# Editing a minibinder against a short chain dehydrogenase

The target is a short chain dehydrogenase from Pseudonocardiaceae.

Target sequence: MAIRRALVLGGAGMLTGCAERLVAGGWHVVLPCRHYAPLAADHHTGNGKAIWVEVDWTRPQVLATKAARVLGAPADLLITWLPDDTLPPTLRAVEPLLAPGAPVVEAHAARDRWPTPLPNHPTHHVVLTPIGYAGRTRRPTPTEITEGILHATDRALAAVQ

Starting binder: MKGIYFFDQEDAELINETIDAMEKKGIGLPRLKSKAEKYEYLAMVVSTPEGRKKLEEFYRKLQ

Predicted structure:
């Protein structure tokens, strides 16, 4: 079975749970970090692995070059959770790294206007808002975030089949 | 209300177009105080088949 590759782009470790679950599912995952991520950040579970690349979000072409070197082949999936002004230039920079028709899963918090998608990649949105509970609201937990994004990912991958 | 909503690129365009059309006609959502709240509300609506159908019908009426 061919190895599937994911590019997982989120700030401040917000997508670490998603990356760990993909690795457990046999994916090769490339994701950014602000500081060098030593061997402890490389997760080897069966055939899956995670590879961290250093990121400067103001220089998305540099991120794309570093990610291309470690991906080794086109990515079959892109997951993002990026600020509104960071997302578009990052999408443009990493688009050449994506396999033809590879889905994009964009996680969002509150924002104005949903962004324009990459034209040749099906885009699925997951919006993470405060959760209503007994007349109050709370933030989603890291587990709820991970489960929501992975649910969207499963739907995106199934739609490509 | 779960606070996690899913929609595809066609739904995203429907939301954007609907809000554009409402703004052109001066129609608001009085209980929602900001643009971001309007986009979140419509994300909730399109995340179900019934909500998507109702939003499509509403958008057609605005045309």
């Amino acid at each position: 079975m061919a190895i599937r590759r994911a590019l997982v782009l989120g700030g401040a470790g917000m997508l670490t749970g998603c990356a760990e679950r993909l690795v457990a599912g046999g994916w090769h995952v490339v994701l950014p970090c602000r500081h060098y991520a030593p061997l402890a950040a490389d997760h080897h579970t069966g055939n899956g692995k995670a590879i961290w690349v250093e990121v400067d979000w103001t220089r998305p072409q540099v991120l794309a070059t570093k990610a291309a070197r470690v991906l080794g082949a086109p990515a079959d999936l892109l997951i993002t959770w990026l600020p509104d002004d960071t997302l578009p230039p990052t999408l443009r920079a990493v688009e050449p790294l994506l396999a033809p028709g590879a889905p994009v899963v964009e996680a969002h918090a509150a924002r104005d206007r949903w962004p324009t998608p990459l034209p040749n990649h099906p885009t699925h949105h997951v919006v993470l808002t405060p959760i209503g509970y007994a007349g109050r609201t709370r933030r989603p937990t890291p587990t709820e975030i991970t489960e929501g994004i992975l649910h969207a990912t499963d739907r995106a991958l199934a739609a490509v089949q | 209300m779960k606070g996690i909503y899913f929609f595809d690129q066609e739904d995203a365009e429907l939301i954007n177009e609907t809000i554009d059309a409402m703004e052109k006609k001066g129609i608001g959502l009085p209980r929602l105080k900001s643009k971001a709240e309007k986009y979140e509300y419509l994300a909730m609506v399109v995340s179900t088949p019934e909500g998507r159908k109702k939003l499509e019908e509403f958008y057609r009426k605005l045309q």

All structures here are computed rather than measured, so every effect on binding is a prediction.

## D20→E and A36→K

Relative to the starting binder, our initial working design, this mutant is predicted to bind worse. The binder's first helix loses its salt bridge from position 20 to target R113. In its second helix, K36 reaches target A110 and D112 as well as R111, but the backbone hydrogen bond to D112 disappears. Neither edit is kept.

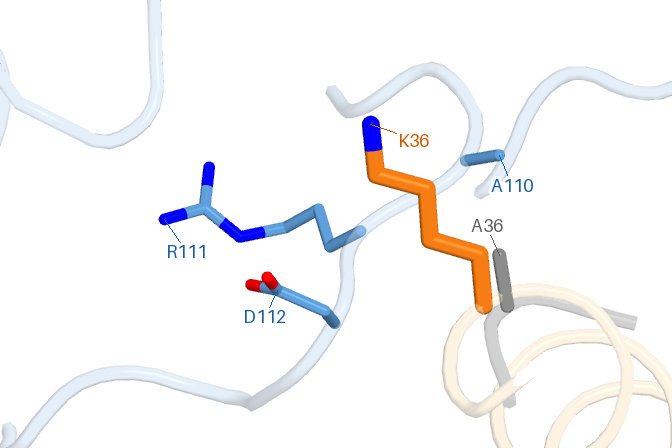
A36→K beside target A110, R111 and D112, with the old side chain gray, the new one orange and the target's residues blue. Here and below, any dashes link polar atoms that lie close in one sampled model; the text follows the consensus of the predictions, so the two can differ.

## D20→E

This mutant is expected to show weaker binding than the working design. Glutamate retains the salt bridge to target R113 this time, so charge alone is not enough. The shorter aspartate may hold the pair in a better geometry, and it stays.

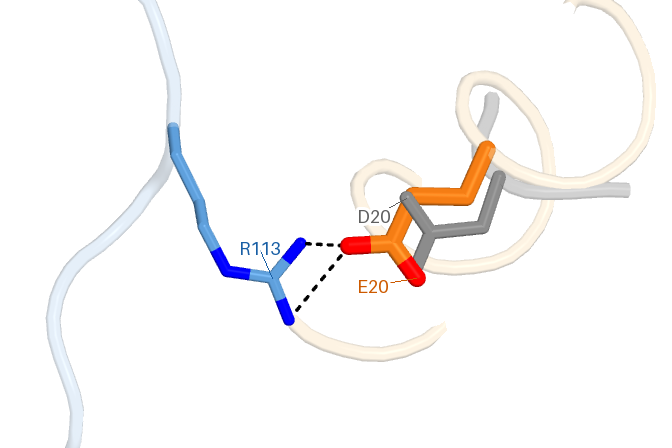
D20→E beside target R113.

## I15→M

For I15→M, predicted affinity is about level. Both side chains lie against target W114 from the binder's first helix, suggesting that either hydrophobic shape can cover this part of the ring. I15 remains.

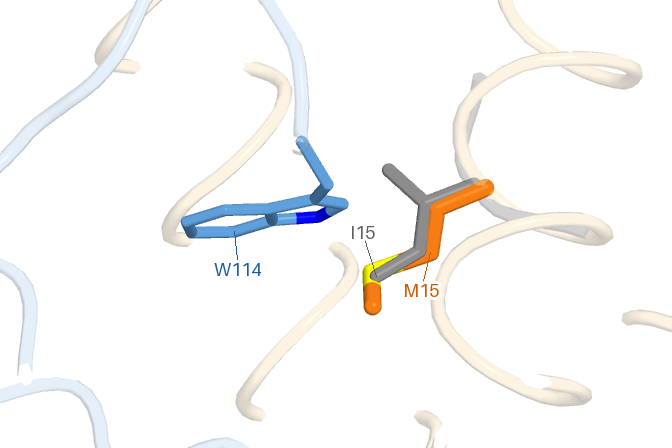
I15→M beside target W114.

## I19→V and A36→K

According to the structural model, this pair increases binding. Binder position 19 makes no lasting target contact with either residue. K36 adds contact with target A110 while preserving the R111 contact and the backbone hydrogen bond to D112. The longer side chain may help, but neither edit is tested alone. Both enter the working design.

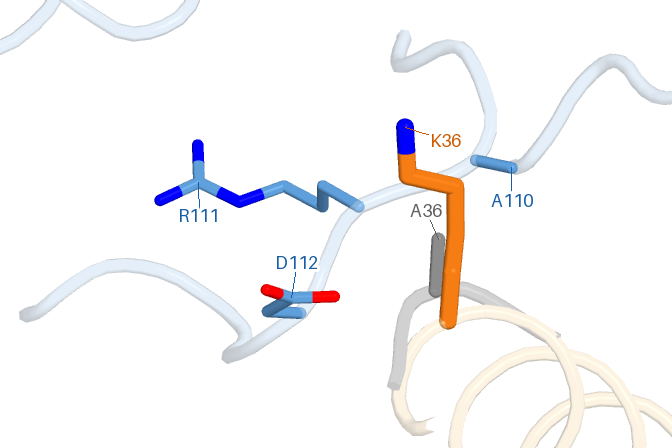
A36→K beside target A110, R111 and D112.

## N16→D

N16→D is predicted to leave the binder holding the target far less tightly. Aspartate, in the first helix, still touches target W114 and hydrogen-bonds to its backbone, but loses contact with R113. Binder K36 also loses its bond to target D112. A neutral amide seems to suit this site better, perhaps because a carboxylate is costly to shield from water. N16 stays.

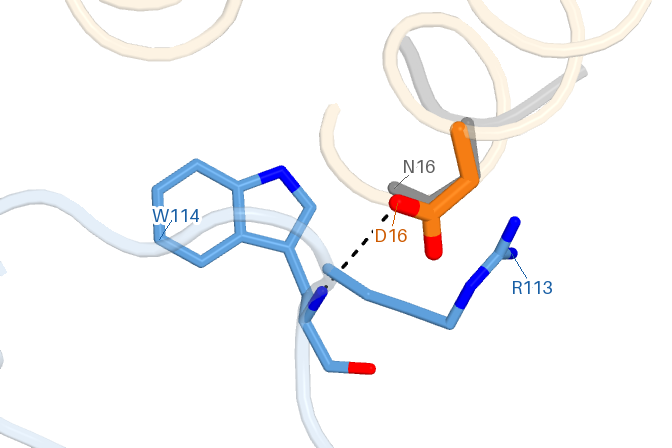
N16→D beside target R113 and W114.

## D8→A

In the model, this mutant engages the target about as strongly as the working design does. Position 8 of the binder's strand only grazes target T123, H124 and H125, which may explain why its charge is dispensable. The edit is not adopted.

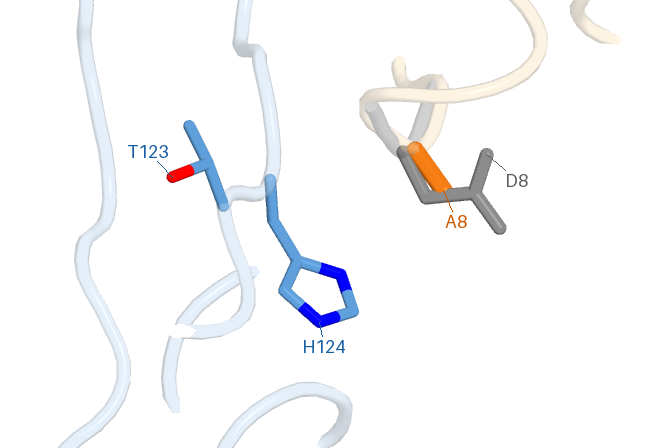
D8→A beside target T123 and H124.

## I4→V and Q9→F

Relative to the working design, this mutant is predicted to bind far worse. Binder I4 had rested against target L128 and E144, while Q9 touched P117 and formed a backbone hydrogen bond with T123. The mutant cannot be placed reliably on the target, so its contacts are unknown. Neither edit can be singled out, and both are dropped.

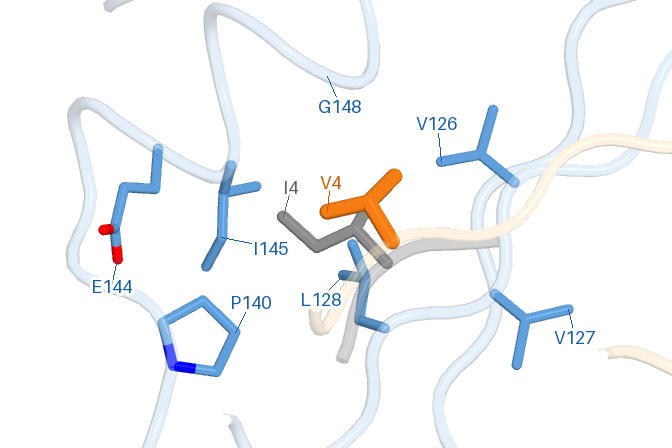
I4→V among target residues including L128, P140 and E144.

## F7→H

The F7→H mutant is expected to show much weaker binding. From the binder's strand, phenylalanine nestles among target W114, H125 and V127. Histidine keeps the backbone hydrogen bond to H125 but loses the packing against it. The smaller, more polar ring probably fills this largely hydrophobic site poorly, and F7 stays.

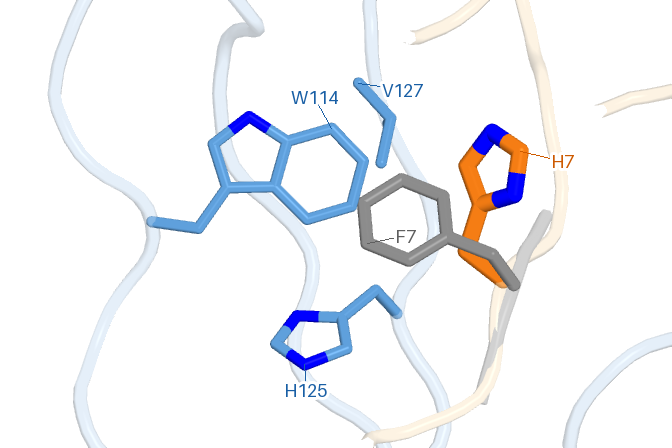
F7→H beside target W114, H125 and V127.

## F6→E

For F6→E, predicted affinity rises. Phenylalanine at this strand position lay against target V126, G148, H151 and A152. Glutamate gives up V126 and G148, but hydrogen-bonds to H151 and forms a salt bridge with R155. A polar side chain appears to suit this edge of the target's helix better than an aromatic ring. E6 joins V19 and K36 in the working design.

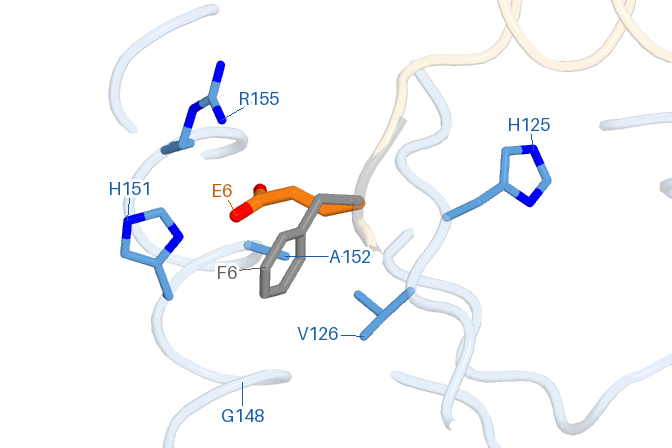
F6→E among target V126, G148, H151, A152 and R155.

## Y5→K

According to the structural model, Y5→K decreases binding. The backbone pairing with target V127 survives, but neighboring binder I4 shifts from target L128 and E144 toward I145 and G148, and binder G3 loses a hydrogen bond to target T129. Tyrosine, which favors strands, may keep this segment properly seated. It is retained.

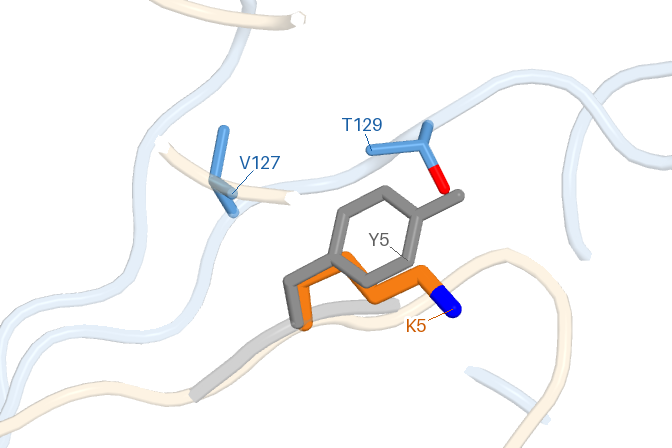
Y5→K beside target V127 and T129.

## E40→K

E40→K is predicted to leave the binder attached about as tightly. Lysine, in the second helix, still touches target T129 but lacks glutamate's hydrogen bond to it. Neither that bond nor the sign of the charge seems important here. E40 remains.

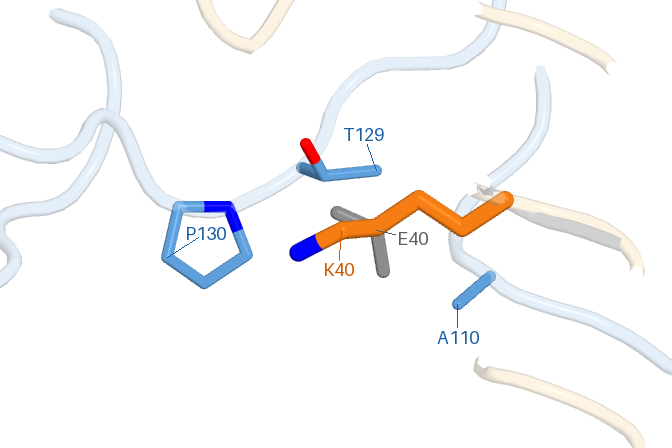
E40→K beside target A110, T129 and P130.

## F7→L

In the model, this mutant engages the target far less strongly than the working design does. Leucine touches the same target residues, W114, H125 and V127, although binder K36 and E40 lose their hydrogen bonds to target D112 and T129. Taken with the histidine result, this suggests that the site needs a side chain that is broad and flat as well as nonpolar. F7 stays.

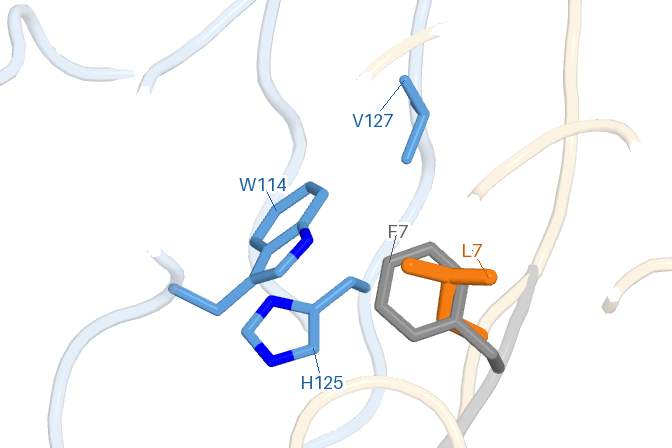
F7→L beside target W114, H125 and V127.

## E6→K

Relative to the working design, E6→K is predicted to bind far worse. Lysine still hydrogen-bonds to target H151 and touches V126 and A152, but the salt bridge is gone. A positive charge near target R155 is plausibly repelled, so the edit is discarded.

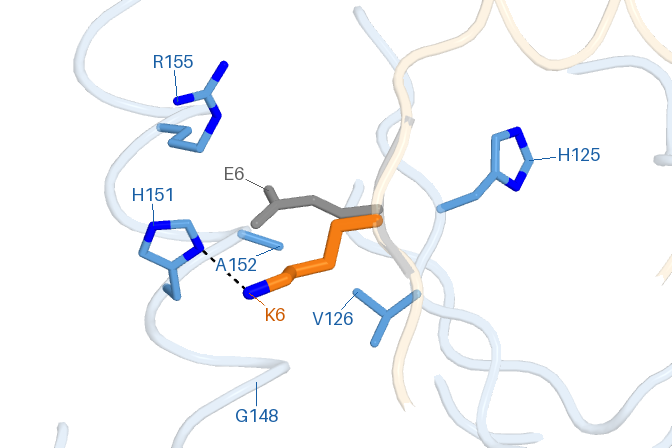
E6→K among target V126, H151, A152 and R155.

## A43→Y

The A43→Y mutant is expected to show much weaker binding. Alanine, in the second helix, only brushes target W114 and V127. Tyrosine presses against both and hydrogen-bonds to the R111 backbone, but binder I15, K35 and K36 lose their packing against target W114, D112 and R111, respectively. The bulky ring probably displaces its neighbors, and A43 stays.

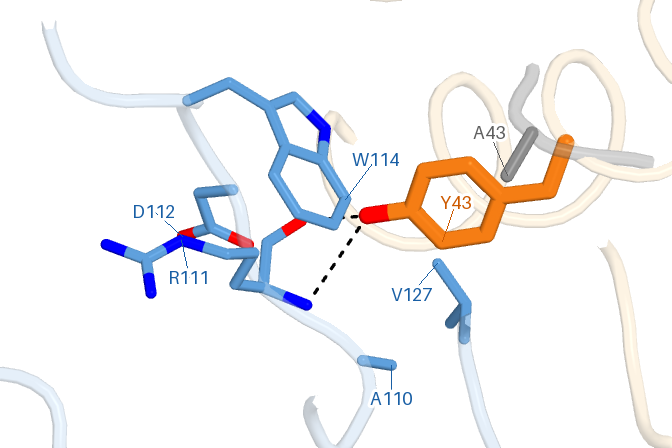
A43→Y beside target R111, D112, W114 and V127.

## E6→L and K35→R

For this pair, predicted affinity falls. Binder L6 touches target V126, H151, A152 and R155 without glutamate's polar bonds. In the second helix, R35 gains a hydrogen bond to the target's D112 backbone but brings its positive charge close to R113. Either edit could be responsible, and neither is kept.

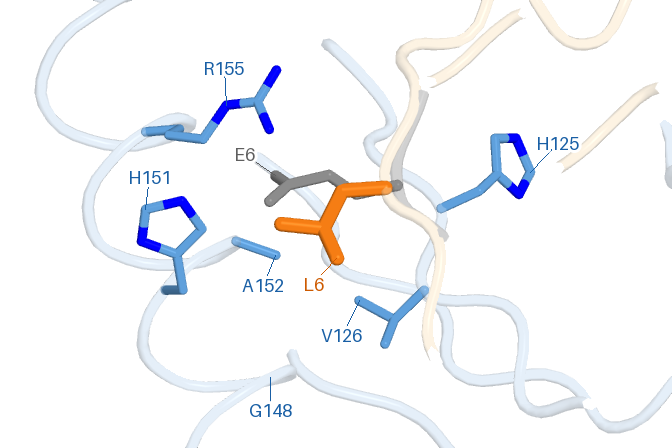
E6→L among target V126, H151, A152 and R155.

## E6→T

According to the structural model, E6→T leaves binding essentially unaffected. Threonine sits against target V126 and A152, with no bond to H151 or R155. The salt bridge is therefore apparently optional: a small, polar residue that favors strands may compensate through its fit. E6 remains.

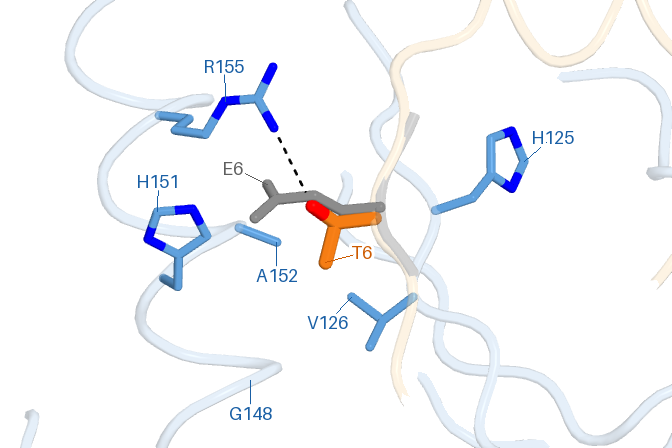
E6→T among target V126, H151, A152 and R155.

## The resulting design

The best design carries F6→E, I19→V and A36→K. It has a confidently modeled interface and is predicted to bind far better than the starting binder.

Final binder: MKGIYEFDQEDAELINETVDAMEKKGIGLPRLKSKKEKYEYLAMVVSTPEGRKKLEEFYRKLQ

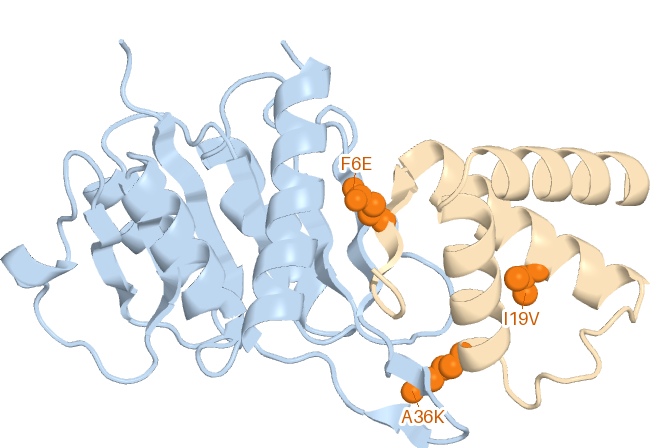
The whole final complex, with the target pale blue, the binder pale orange and the side chains that differ from the start as orange spheres.

## What this target wants from a binder

The predictions favor a binder whose strand and flanking residues pair with the target's backbone at T123, H125, V127 and T129, while its helices surround target R111 to W114. Along the strand, they favor tyrosine at binder position 5, phenylalanine at 7 against target W114, and glutamate or threonine at 6, facing the target's helix.

In the binder's helices, the preferred residues are a neutral asparagine at 16, the short aspartate at 20 opposite target R113, and a small side chain at 43. V19 and K36 are supported only as a pair. Position 15 accepts isoleucine or methionine, position 40 accepts either charge, and strand position 8 can do without its acid.

The models argue against lysine at binder positions 5 and 6, histidine or leucine at 7, an acid at 16, glutamate at 20 and a bulky ring at 43. They also disfavor the pairs I4→V with Q9→F and E6→L with K35→R. An added contact is no guarantee of better predicted binding, especially when it unsettles those already in place.